# Minibinder variants against signal peptidase I

The target was signal peptidase I from Ruminococcus.

Target sequence, possibly a single domain of the protein: MFVFTFAVNLVRVDGISMEDTLFDNDRLIIRSLFYKPKNGDIVVCSSDALGELIIKRVIALGGQHVMIDYEAGTVSVDGEVCDEPFLKYHALNDSDSFDKTFYKPEKGVYEYDVPEGYVFLMGDNRDHSNDSRRFGAVSENAVIGKAVFRFYSERAKTGKIK

Starting binder sequence: MEREEFFKRLYELYGEKNGDAIDEFEEEFSDEEYQSLLDVFVEEDDLKNKEEAAKILLFVRFMPI

A model of the two together, with the target as the first chain:
């Protein structure tokens, strides 16, 4: 039976990887029906790598190239530096914890080509996030939906998420 | 659809198995927040009006994360 498809999911944030965009114990509304990921969206995904649901920001889509410049503290997608107004700080990245196929120490950068049908995810709390820098891009099929509204928070105002 | 009717319909649809979760949602969700959420969905899905948004929001799942 396939008549009833959930358009919306209600979730509670568990963890700090999206601070200060989302705080631990924030309660969110996730738009799921016919959702297609877009750069900059905050998404909930099932993660095979972590064996749990995660919530992260979509940095790049399939077919795009990610470059993280540790000296400049910038993230670029397809050669264009991203304006990241949601960050409180730029990462001080522990490069030893990241997948070595992405990190080029002789260049001081991470580079990743996102496969078609995948998304590259990063937490806004850059130094406290286990994300695609460590386990690579996540299949679009694992994306449950986009976080669009916070209806409860101990620390932030409720309303639209941006 | 007004907030009171929206929650009445949620209890009709999901209350048998999700009554406690709906109670928590309703308790945390003021009328101002309900109206703002409808506006967000109208914008996100390019819907005609808040009535369409409210109907879409009735297809909800209560997920723990």
């Amino acid at each position: 039976m396939f008549v009833f498809t959930f358009a919306v999911n209600l979730v509670r944030v568990d963890g700090i990887s999206m601070e200060d965009t989302l705080f631990d114990n924030d309660r969110l509304i996730i738009r799921s029906l016919f959702y297609k990921p877009k750069n900059g969206d905050i998404v909930v995904c099932s993660s095979d790598a972590l064996g749990e649901l995660i919530i992260k920001r979509v940095i790049a889509l399939g077919g795009q190239h990610v470059m993280i410049d540790y000296e400049a503290g910038t993230v670029s997608v397809d050669g264009e530096v991203c304006d990241e107004p949601f960050l409180k700080y730029h990462a001080l990245n522990d490069s030893d914890s990241f997948d070595k196929t992405f990190y080029k120490p002789e260049k001081g950068v991470y580079e990743y080509d996102v496969p078609e049908g995948y998304v590259f995810l990063m937490g806004d709390n850059r130094d406290h996030s286990n994300d695609s820098r460590r386990f690579g891009a996540v299949s679009e099929n694992a994306v449950i939906g986009k976080a669009v509204f916070r209806f409860y928070s101990e620390r932030a105002k409720t309303g639209k998420i941006k | 659809m007004e907030r009171e009717e929206f929650f009445k319909r949620l209890y009709e649809l999901y209350g048998e198995k999700n009554g406690d979760a709906i109670d928590e949602f309703e308790e945390e969700f003021s009328d101002e927040e309900y109206q703002s959420l409808l506006d967000v969905f109208v914008e996100e899905d390019d819907l005609k009006n808040k009535e369409e948004a409210a109907k879409i929001l009735l297809f909800v799942r209560f997920m723990p994360i």

All structures and outcomes were computed, and none was measured by experiment.

Trial 1. Next to the starting design, a binder carrying Leu37Phe and Arg61Glu was predicted to bind worse. Leu37, in helix 2, had rested against target Ile29 and Phe149. Arg61, in the binder's strand, had contacted target Phe6 and Asn9 while its backbone hydrogen-bonded to target Val8 and Leu10. The variant could not be placed reliably on the target, and the loss could not be assigned to either swap. Neither was kept.

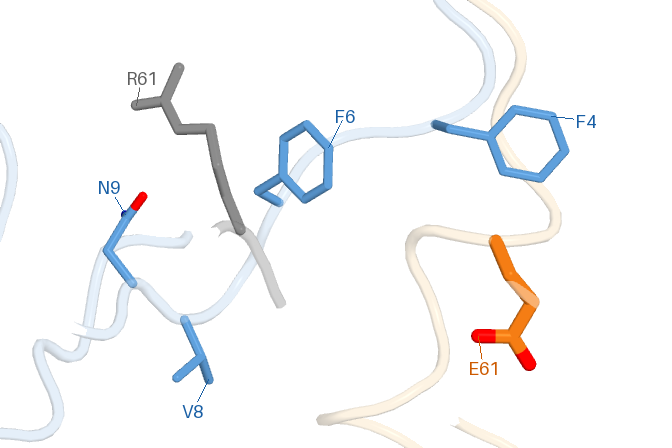
Arg61Glu near target Phe6, Val8 and Asn9, with the variant overlaid on the earlier pose (old side chain gray, new one orange, target residues blue). Throughout, dashed lines are the polar contacts of just the one model drawn; the discussion ignores those that don't recur across predictions.

Trial 2. The Glu44Ser swap underperformed the starting design in predicted binding. Glu44, in the binder's helix 2, had formed a salt bridge with target Lys146 and lain against target Val148. Serine is short and uncharged, so losing that bridge was a plausible cause, although the modelled complex was too uncertain to show what Ser44 did. Glu44 stayed.

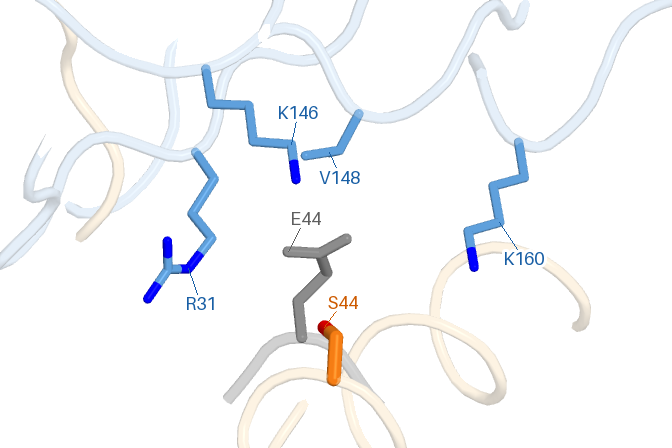
Glu44Ser near target Arg31, Lys146 and Val148, with the variant overlaid on the earlier pose.

Trial 3. According to the model, Glu44Asp likely had little effect on binding relative to the starting design. Aspartate kept the negative charge but, being one carbon shorter, only grazed target Lys146 and Val148. Together with the serine result, this suggested that an acidic group near this basic part of the target mattered more than a close salt bridge. The swap was not carried forward.

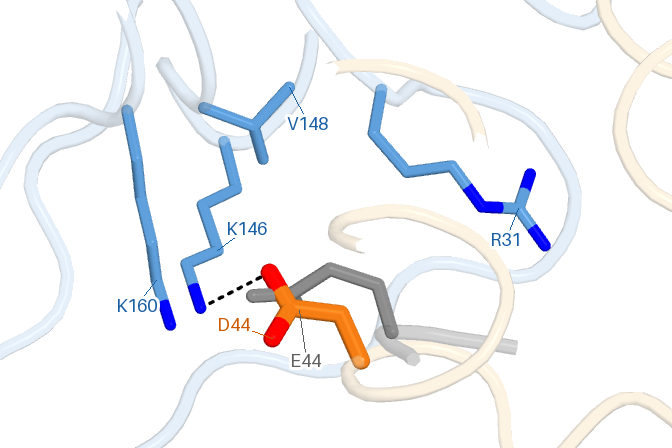
Glu44Asp with target Arg31, Lys146, Val148 and Lys160.

Trial 4. For Asp45Tyr, the computed binding was far tighter than for the starting design. Asp45, in the binder's helix 2, had made a salt bridge with target Arg31. Tyrosine still lay against that arginine and hydrogen-bonded to it, and it also reached target Leu33, adding nonpolar contact and a hydrogen bond to its backbone. Next door, binder Glu44 gained a salt bridge and a backbone hydrogen bond with target Arg31. The ring probably helped by covering more surface while the arginine found another acidic partner. This variant became the best design so far.

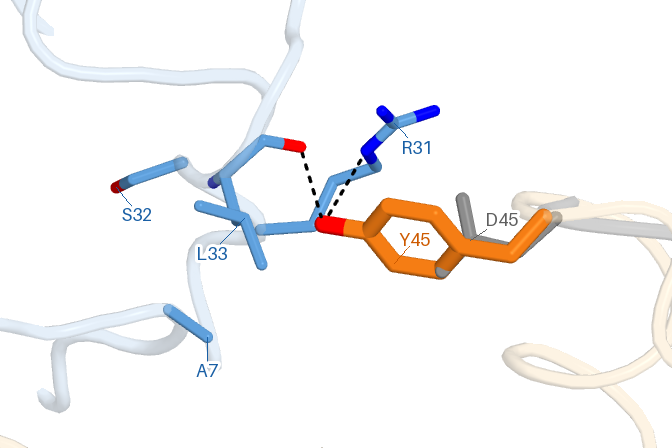
Asp45Tyr with target Ala7, Arg31, Ser32 and Leu33.

Trial 5. Compared with the best design so far, the Tyr45Gln variant was predicted to bind less well. Glutamine lost the tyrosine's contacts with target Arg31 and Leu33 and only brushed target Thr5. The binder shifted, and its Glu33 and Glu44 no longer sat against target Thr158 and Arg31, respectively. A flexible polar side chain apparently could not stand in for the ring, and Tyr45 was retained.

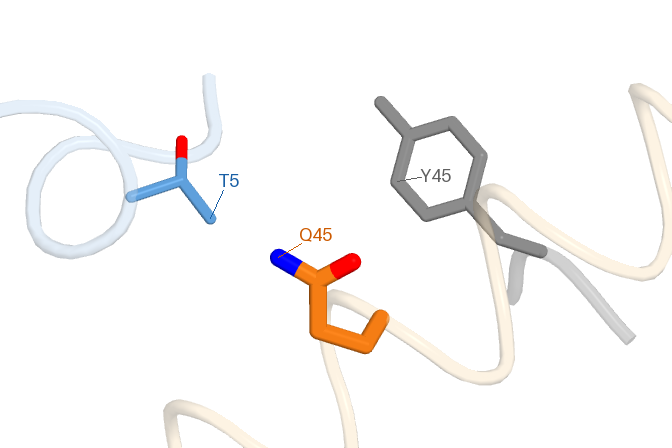
Tyr45Gln near target Thr5, with the old binder overlaid on the new pose.

Trial 6. Arg61Thr fell far short of the best design so far in predicted binding. Arg61 had contacted target Phe6 and Asn9 and paired through its backbone with target Val8 and Leu10. Threonine made only a faint contact with Val8, and binder Met63 came away from target Asn9. Threonine generally suits strands, so the loss may have reflected the missing reach of the arginine side chain across the target's surface. Arg61 stayed.

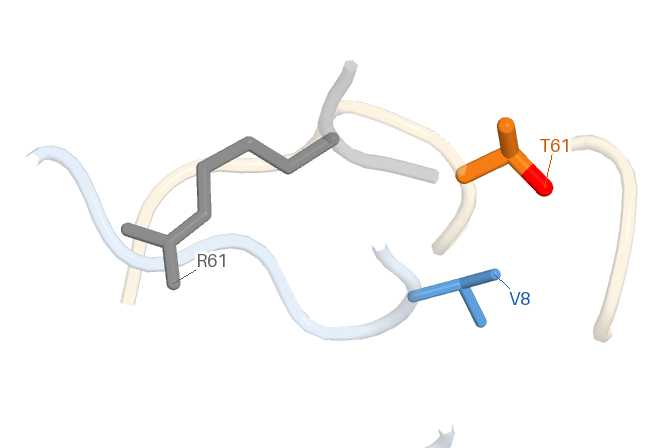
Arg61Thr near target Val8, with the old binder overlaid on the new pose.

Trial 7. The model indicated that Tyr45Phe likely diminished binding relative to the best design so far. The ring still lay against target Arg31 and Leu33, but without the hydroxyl it no longer hydrogen-bonded to them. Binder Phe41 and Glu44 also lost packing against target Arg31, and Glu44 against target Lys146, while binder Glu28 gained some against target Arg27. The hydroxyl thus appeared useful in this design, and the swap was set aside.

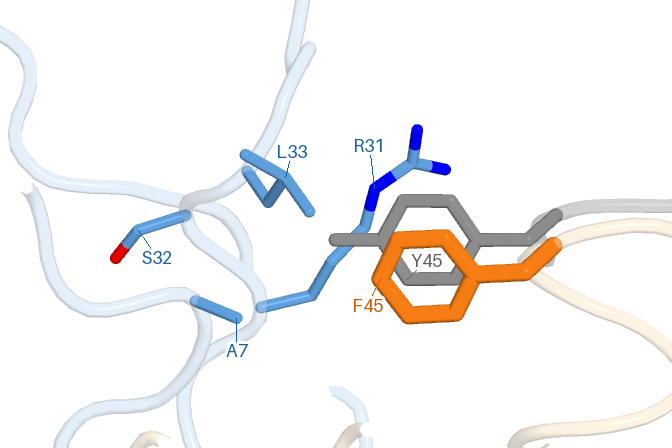
Tyr45Phe with target Ala7, Arg31, Ser32 and Leu33.

Trial 8. Glu33Asp gave tighter computed binding than the best design so far. Glu33, in the binder's helix 2, had leaned on target Thr158 and hydrogen-bonded to it. Aspartate kept a hydrogen bond to that threonine and settled against target Phe149. The shorter side chain may have fitted the space more neatly, with less flexibility to give up on binding. Asp33 was carried forward alongside Tyr45.

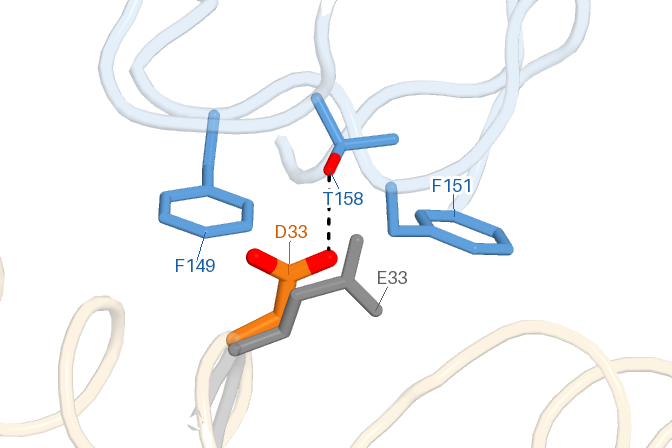
Glu33Asp with target Phe149, Phe151 and Thr158.

Trial 9. Next to the best design so far, the variant with Phe25Met and Ser36Trp was expected to bind far worse. Phe25, in the binder's helix 1, had spanned a hydrophobic patch of target Leu10, Ile29 and Phe151, of which methionine reached only Phe151. In helix 2, Trp36 kept the serine's contact with target Phe149 and extended to target Gly159 and Lys160. Binder Phe29 and Phe41 also gained contacts. Poorer coverage of the patch was a plausible cause, but the bulky tryptophan could have contributed. Both swaps were dropped.

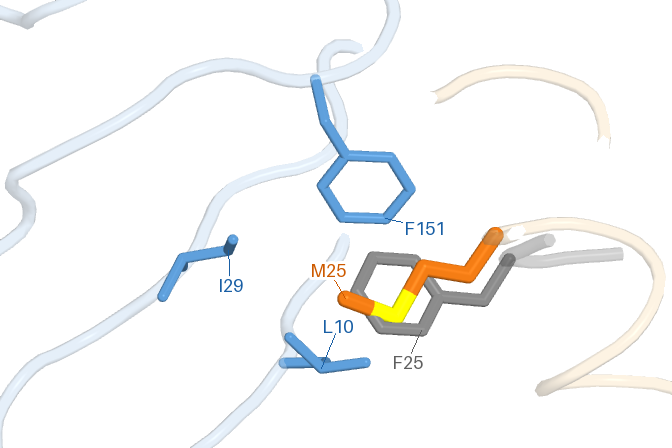
Phe25Met with target Leu10, Ile29 and Phe151.

Trial 10. Together, Asp33Gln and Arg61Thr underperformed the best design so far in modelled binding. Gln33 kept the contacts with target Phe149 and Thr158 and added a hydrogen bond to the backbone of target Phe151. This time Thr61 preserved the strand pairing and lay against target Phe6 and Asn9, though it lacked the arginine's hydrogen bond to Asn9. Its poor result alone in trial 6 made threonine the likelier cause, but Gln33 was not tested separately. Neither swap was kept.

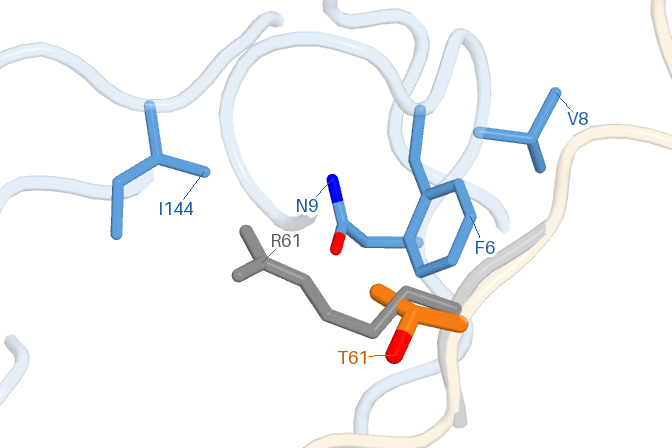
Arg61Thr with target Phe6, Val8, Asn9 and Ile144.

Trial 11. By the model's account, Glu28Leu with Tyr45Phe likely enhanced binding over the best design so far. In the binder's helix 1, Leu28 gave up a salt bridge with target Arg27 but stayed against target Phe151 and Tyr152, aromatic residues that suit a nonpolar neighbor. Phe45 again kept the packing against target Arg31 and Leu33 without the tyrosine's hydrogen bonds. Since Tyr45Phe alone had been unfavorable, Leu28 was the likelier source of the gain, although that earlier test lacked Asp33 and the leucine was never tried alone. Both swaps were carried forward.

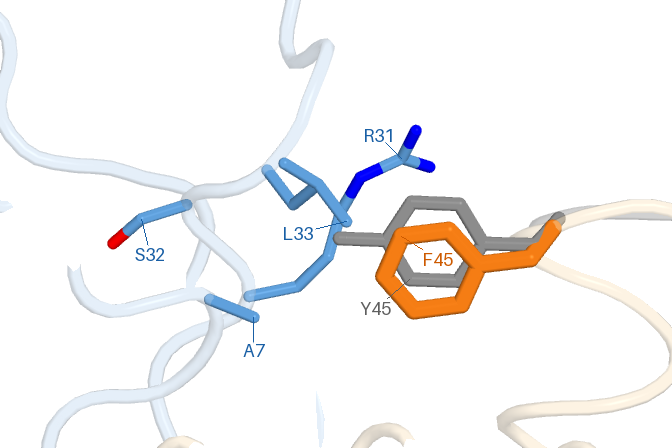
Tyr45Phe beside target Arg31, Ser32 and Leu33.

Trial 12. For Leu28Gly with Arg61Asn, computed binding was weaker than for the best design so far. Glycine, which has no side chain and tends to destabilize helices, lost the leucine's hold on target Phe151 and Tyr152. Asn61 kept the strand pairing, the contact with target Phe6 and a hydrogen bond to target Asn9, but no longer packed against the latter. Elsewhere, target Phe149 lost contact with binder Asp33 and gained it with binder Phe29. Either swap could have been responsible, and both were discarded.

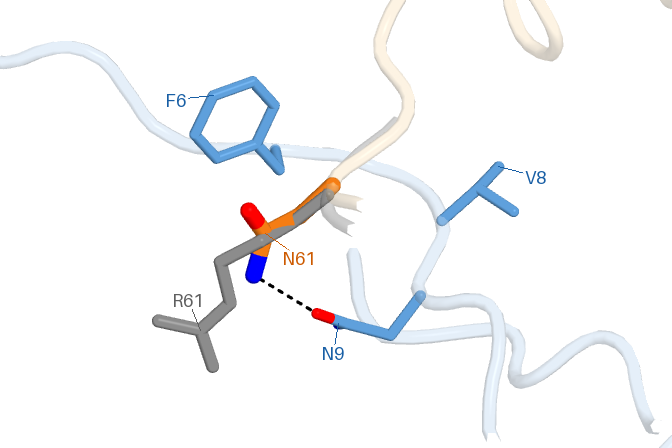
Arg61Asn with target Phe6, Val8 and Asn9.

Trial 13. The variant with Ser36Ile and Met63Trp was predicted to bind about as well as the best design so far. Ile36 touched target Phe149, as serine had. In the loop after the binder's strand, Trp63 kept the methionine's contacts with target Asn9 and Val11 and its backbone hydrogen bond with target Leu10. It also hydrogen-bonded to Asn9 and reached target Leu53. The added contacts brought no net benefit, for reasons the structure did not reveal, and the swaps were not kept.

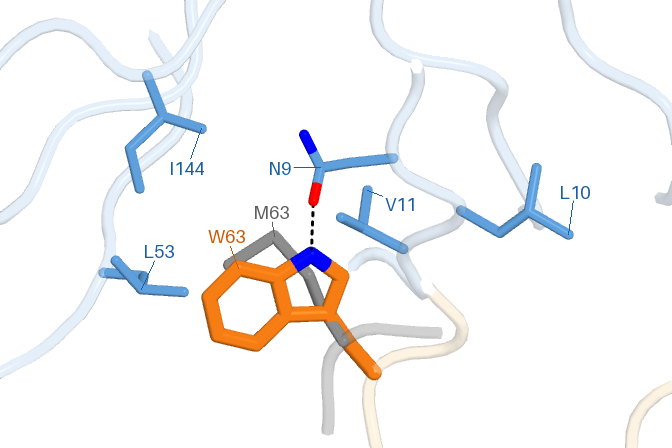
Met63Trp with target Asn9, Leu10, Val11 and Leu53.

Trial 14. The pair Phe29Leu and Ile65Gln outperformed the best design so far in predicted binding. Phe29, in the loop after the binder's helix 1, had rested on target Phe151, whereas leucine only skimmed it and target Phe149. At the binder's C-terminus, Ile65 had lain against target Arg12, which glutamine hardly reached. Binder Glu44 gained packing against target Lys146, but it had also done so in trials 12 and 13, so the contacts did not explain the improvement. Both swaps were carried forward.

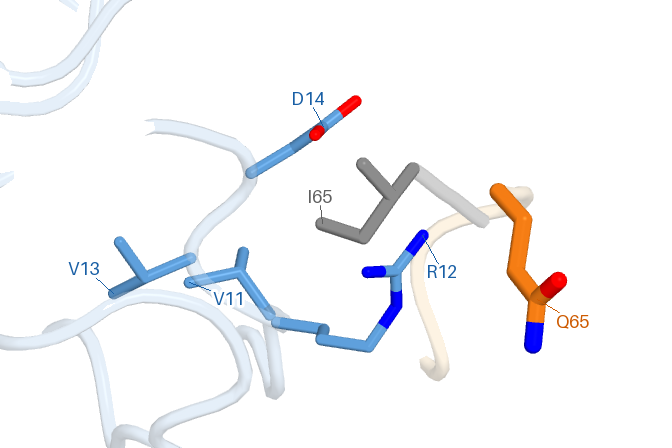
Ile65Gln with target Val11, Arg12, Val13 and Asp14.

Trial 15. The model suggested that Asp33Met likely left binding about level with the best design so far. Methionine gave up the aspartate's hydrogen bond to target Thr158 and its contact with target Phe149, lying instead against target Phe151 and Thr158. The new nonpolar contact may have offset those losses. Asp33 stayed.

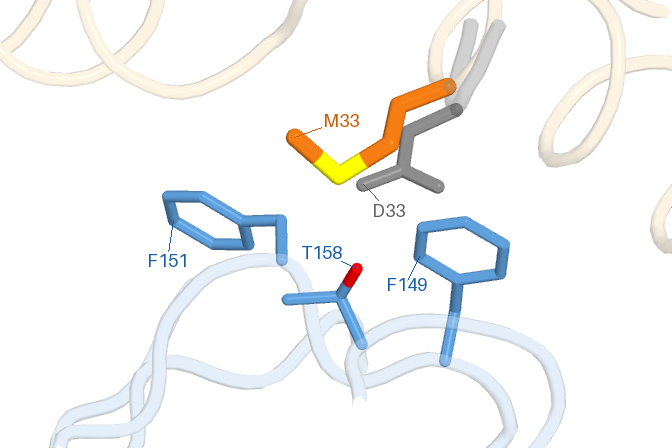
Asp33Met with target Phe149, Phe151 and Thr158.

Trial 16. Arg61Pro gave weaker computed binding than the best design so far. The contact with target Phe6 and the backbone hydrogen bonds with target Val8 and Leu10 disappeared, leaving a glancing contact with target Asn9. Binder Phe59 and Met63 also lost their backbone bonds to Val8 and Leu10, respectively. Proline lacks an amide hydrogen and constrains the backbone, which probably undid the pairing on either side. The swap was dropped.

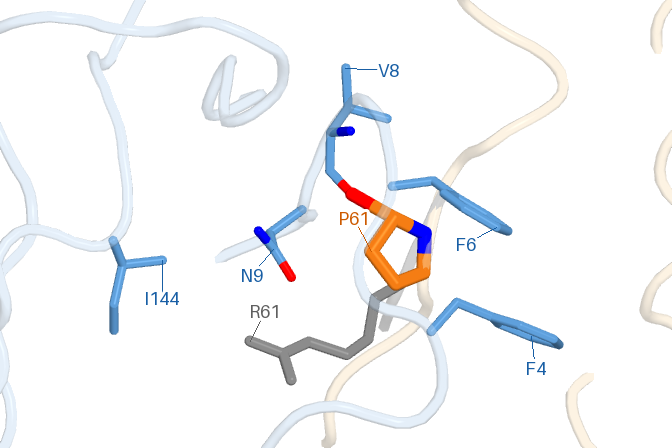
Arg61Pro with target Phe4, Phe6, Val8 and Asn9.

The best design overall was the variant from trial 14, which was predicted to bind far better than the start and had a confidently modelled interface. It differed from the start by Glu28Leu, Phe29Leu, Glu33Asp, Asp45Phe and Ile65Gln.

Final binder sequence: MEREEFFKRLYELYGEKNGDAIDEFEELLSDEDYQSLLDVFVEEFDLKNKEEAAKILLFVRFMPQ

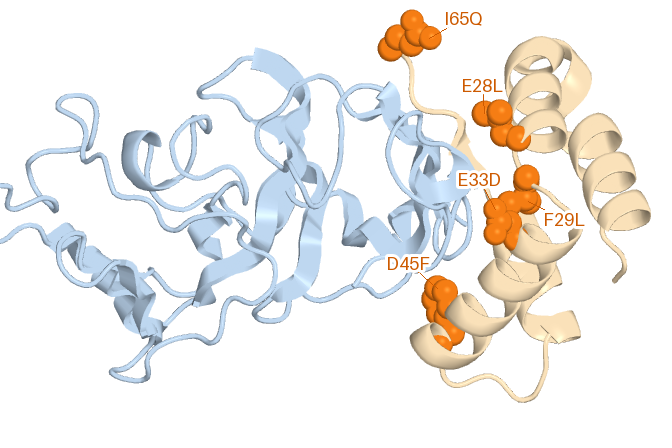
The final complex, with the target pale blue, the binder pale orange and the side chains that differ from the start as orange spheres.

The predictions favored a binder whose residues 59 to 63 paired, backbone to backbone, with the target stretch from Ala7 to Leu10. Arginine was the preferred residue at binder position 61. Threonine and proline each fared worse alone, as did the double swaps containing glutamate or asparagine.

The favored designs also covered the target's hydrophobic face. Binder Phe25 spanned target Leu10, Ile29 and Phe151, while binder Leu37, Val40 and Phe41 between them covered target Val8, Ile29, Val148 and Phe149. Leucine at binder position 28 appeared to suit target Phe151 and Tyr152. The clearest single gain came from an aromatic residue at binder position 45, against target Arg31 and Leu33. Tyrosine beat phenylalanine there in the only direct comparison, although the final design carried phenylalanine.

Around this core, the predictions favored an acidic residue at binder position 44, near target Arg31 and Lys146, and aspartate over glutamate at position 33, where methionine did about as well as aspartate. Binder Glu24 and Glu43 formed salt bridges with target Arg27 and Lys160, respectively, but were never varied, and binder Leu29 and Gln65 were supported only as a pair. The predictions argued against proline in the strand, serine at 44 and aspartate or glutamine at 45, and, less certainly, against methionine at 25, glycine at 28 and phenylalanine at 37. Extra bulk at 36 and 63 brought no predicted gain in the combinations tried.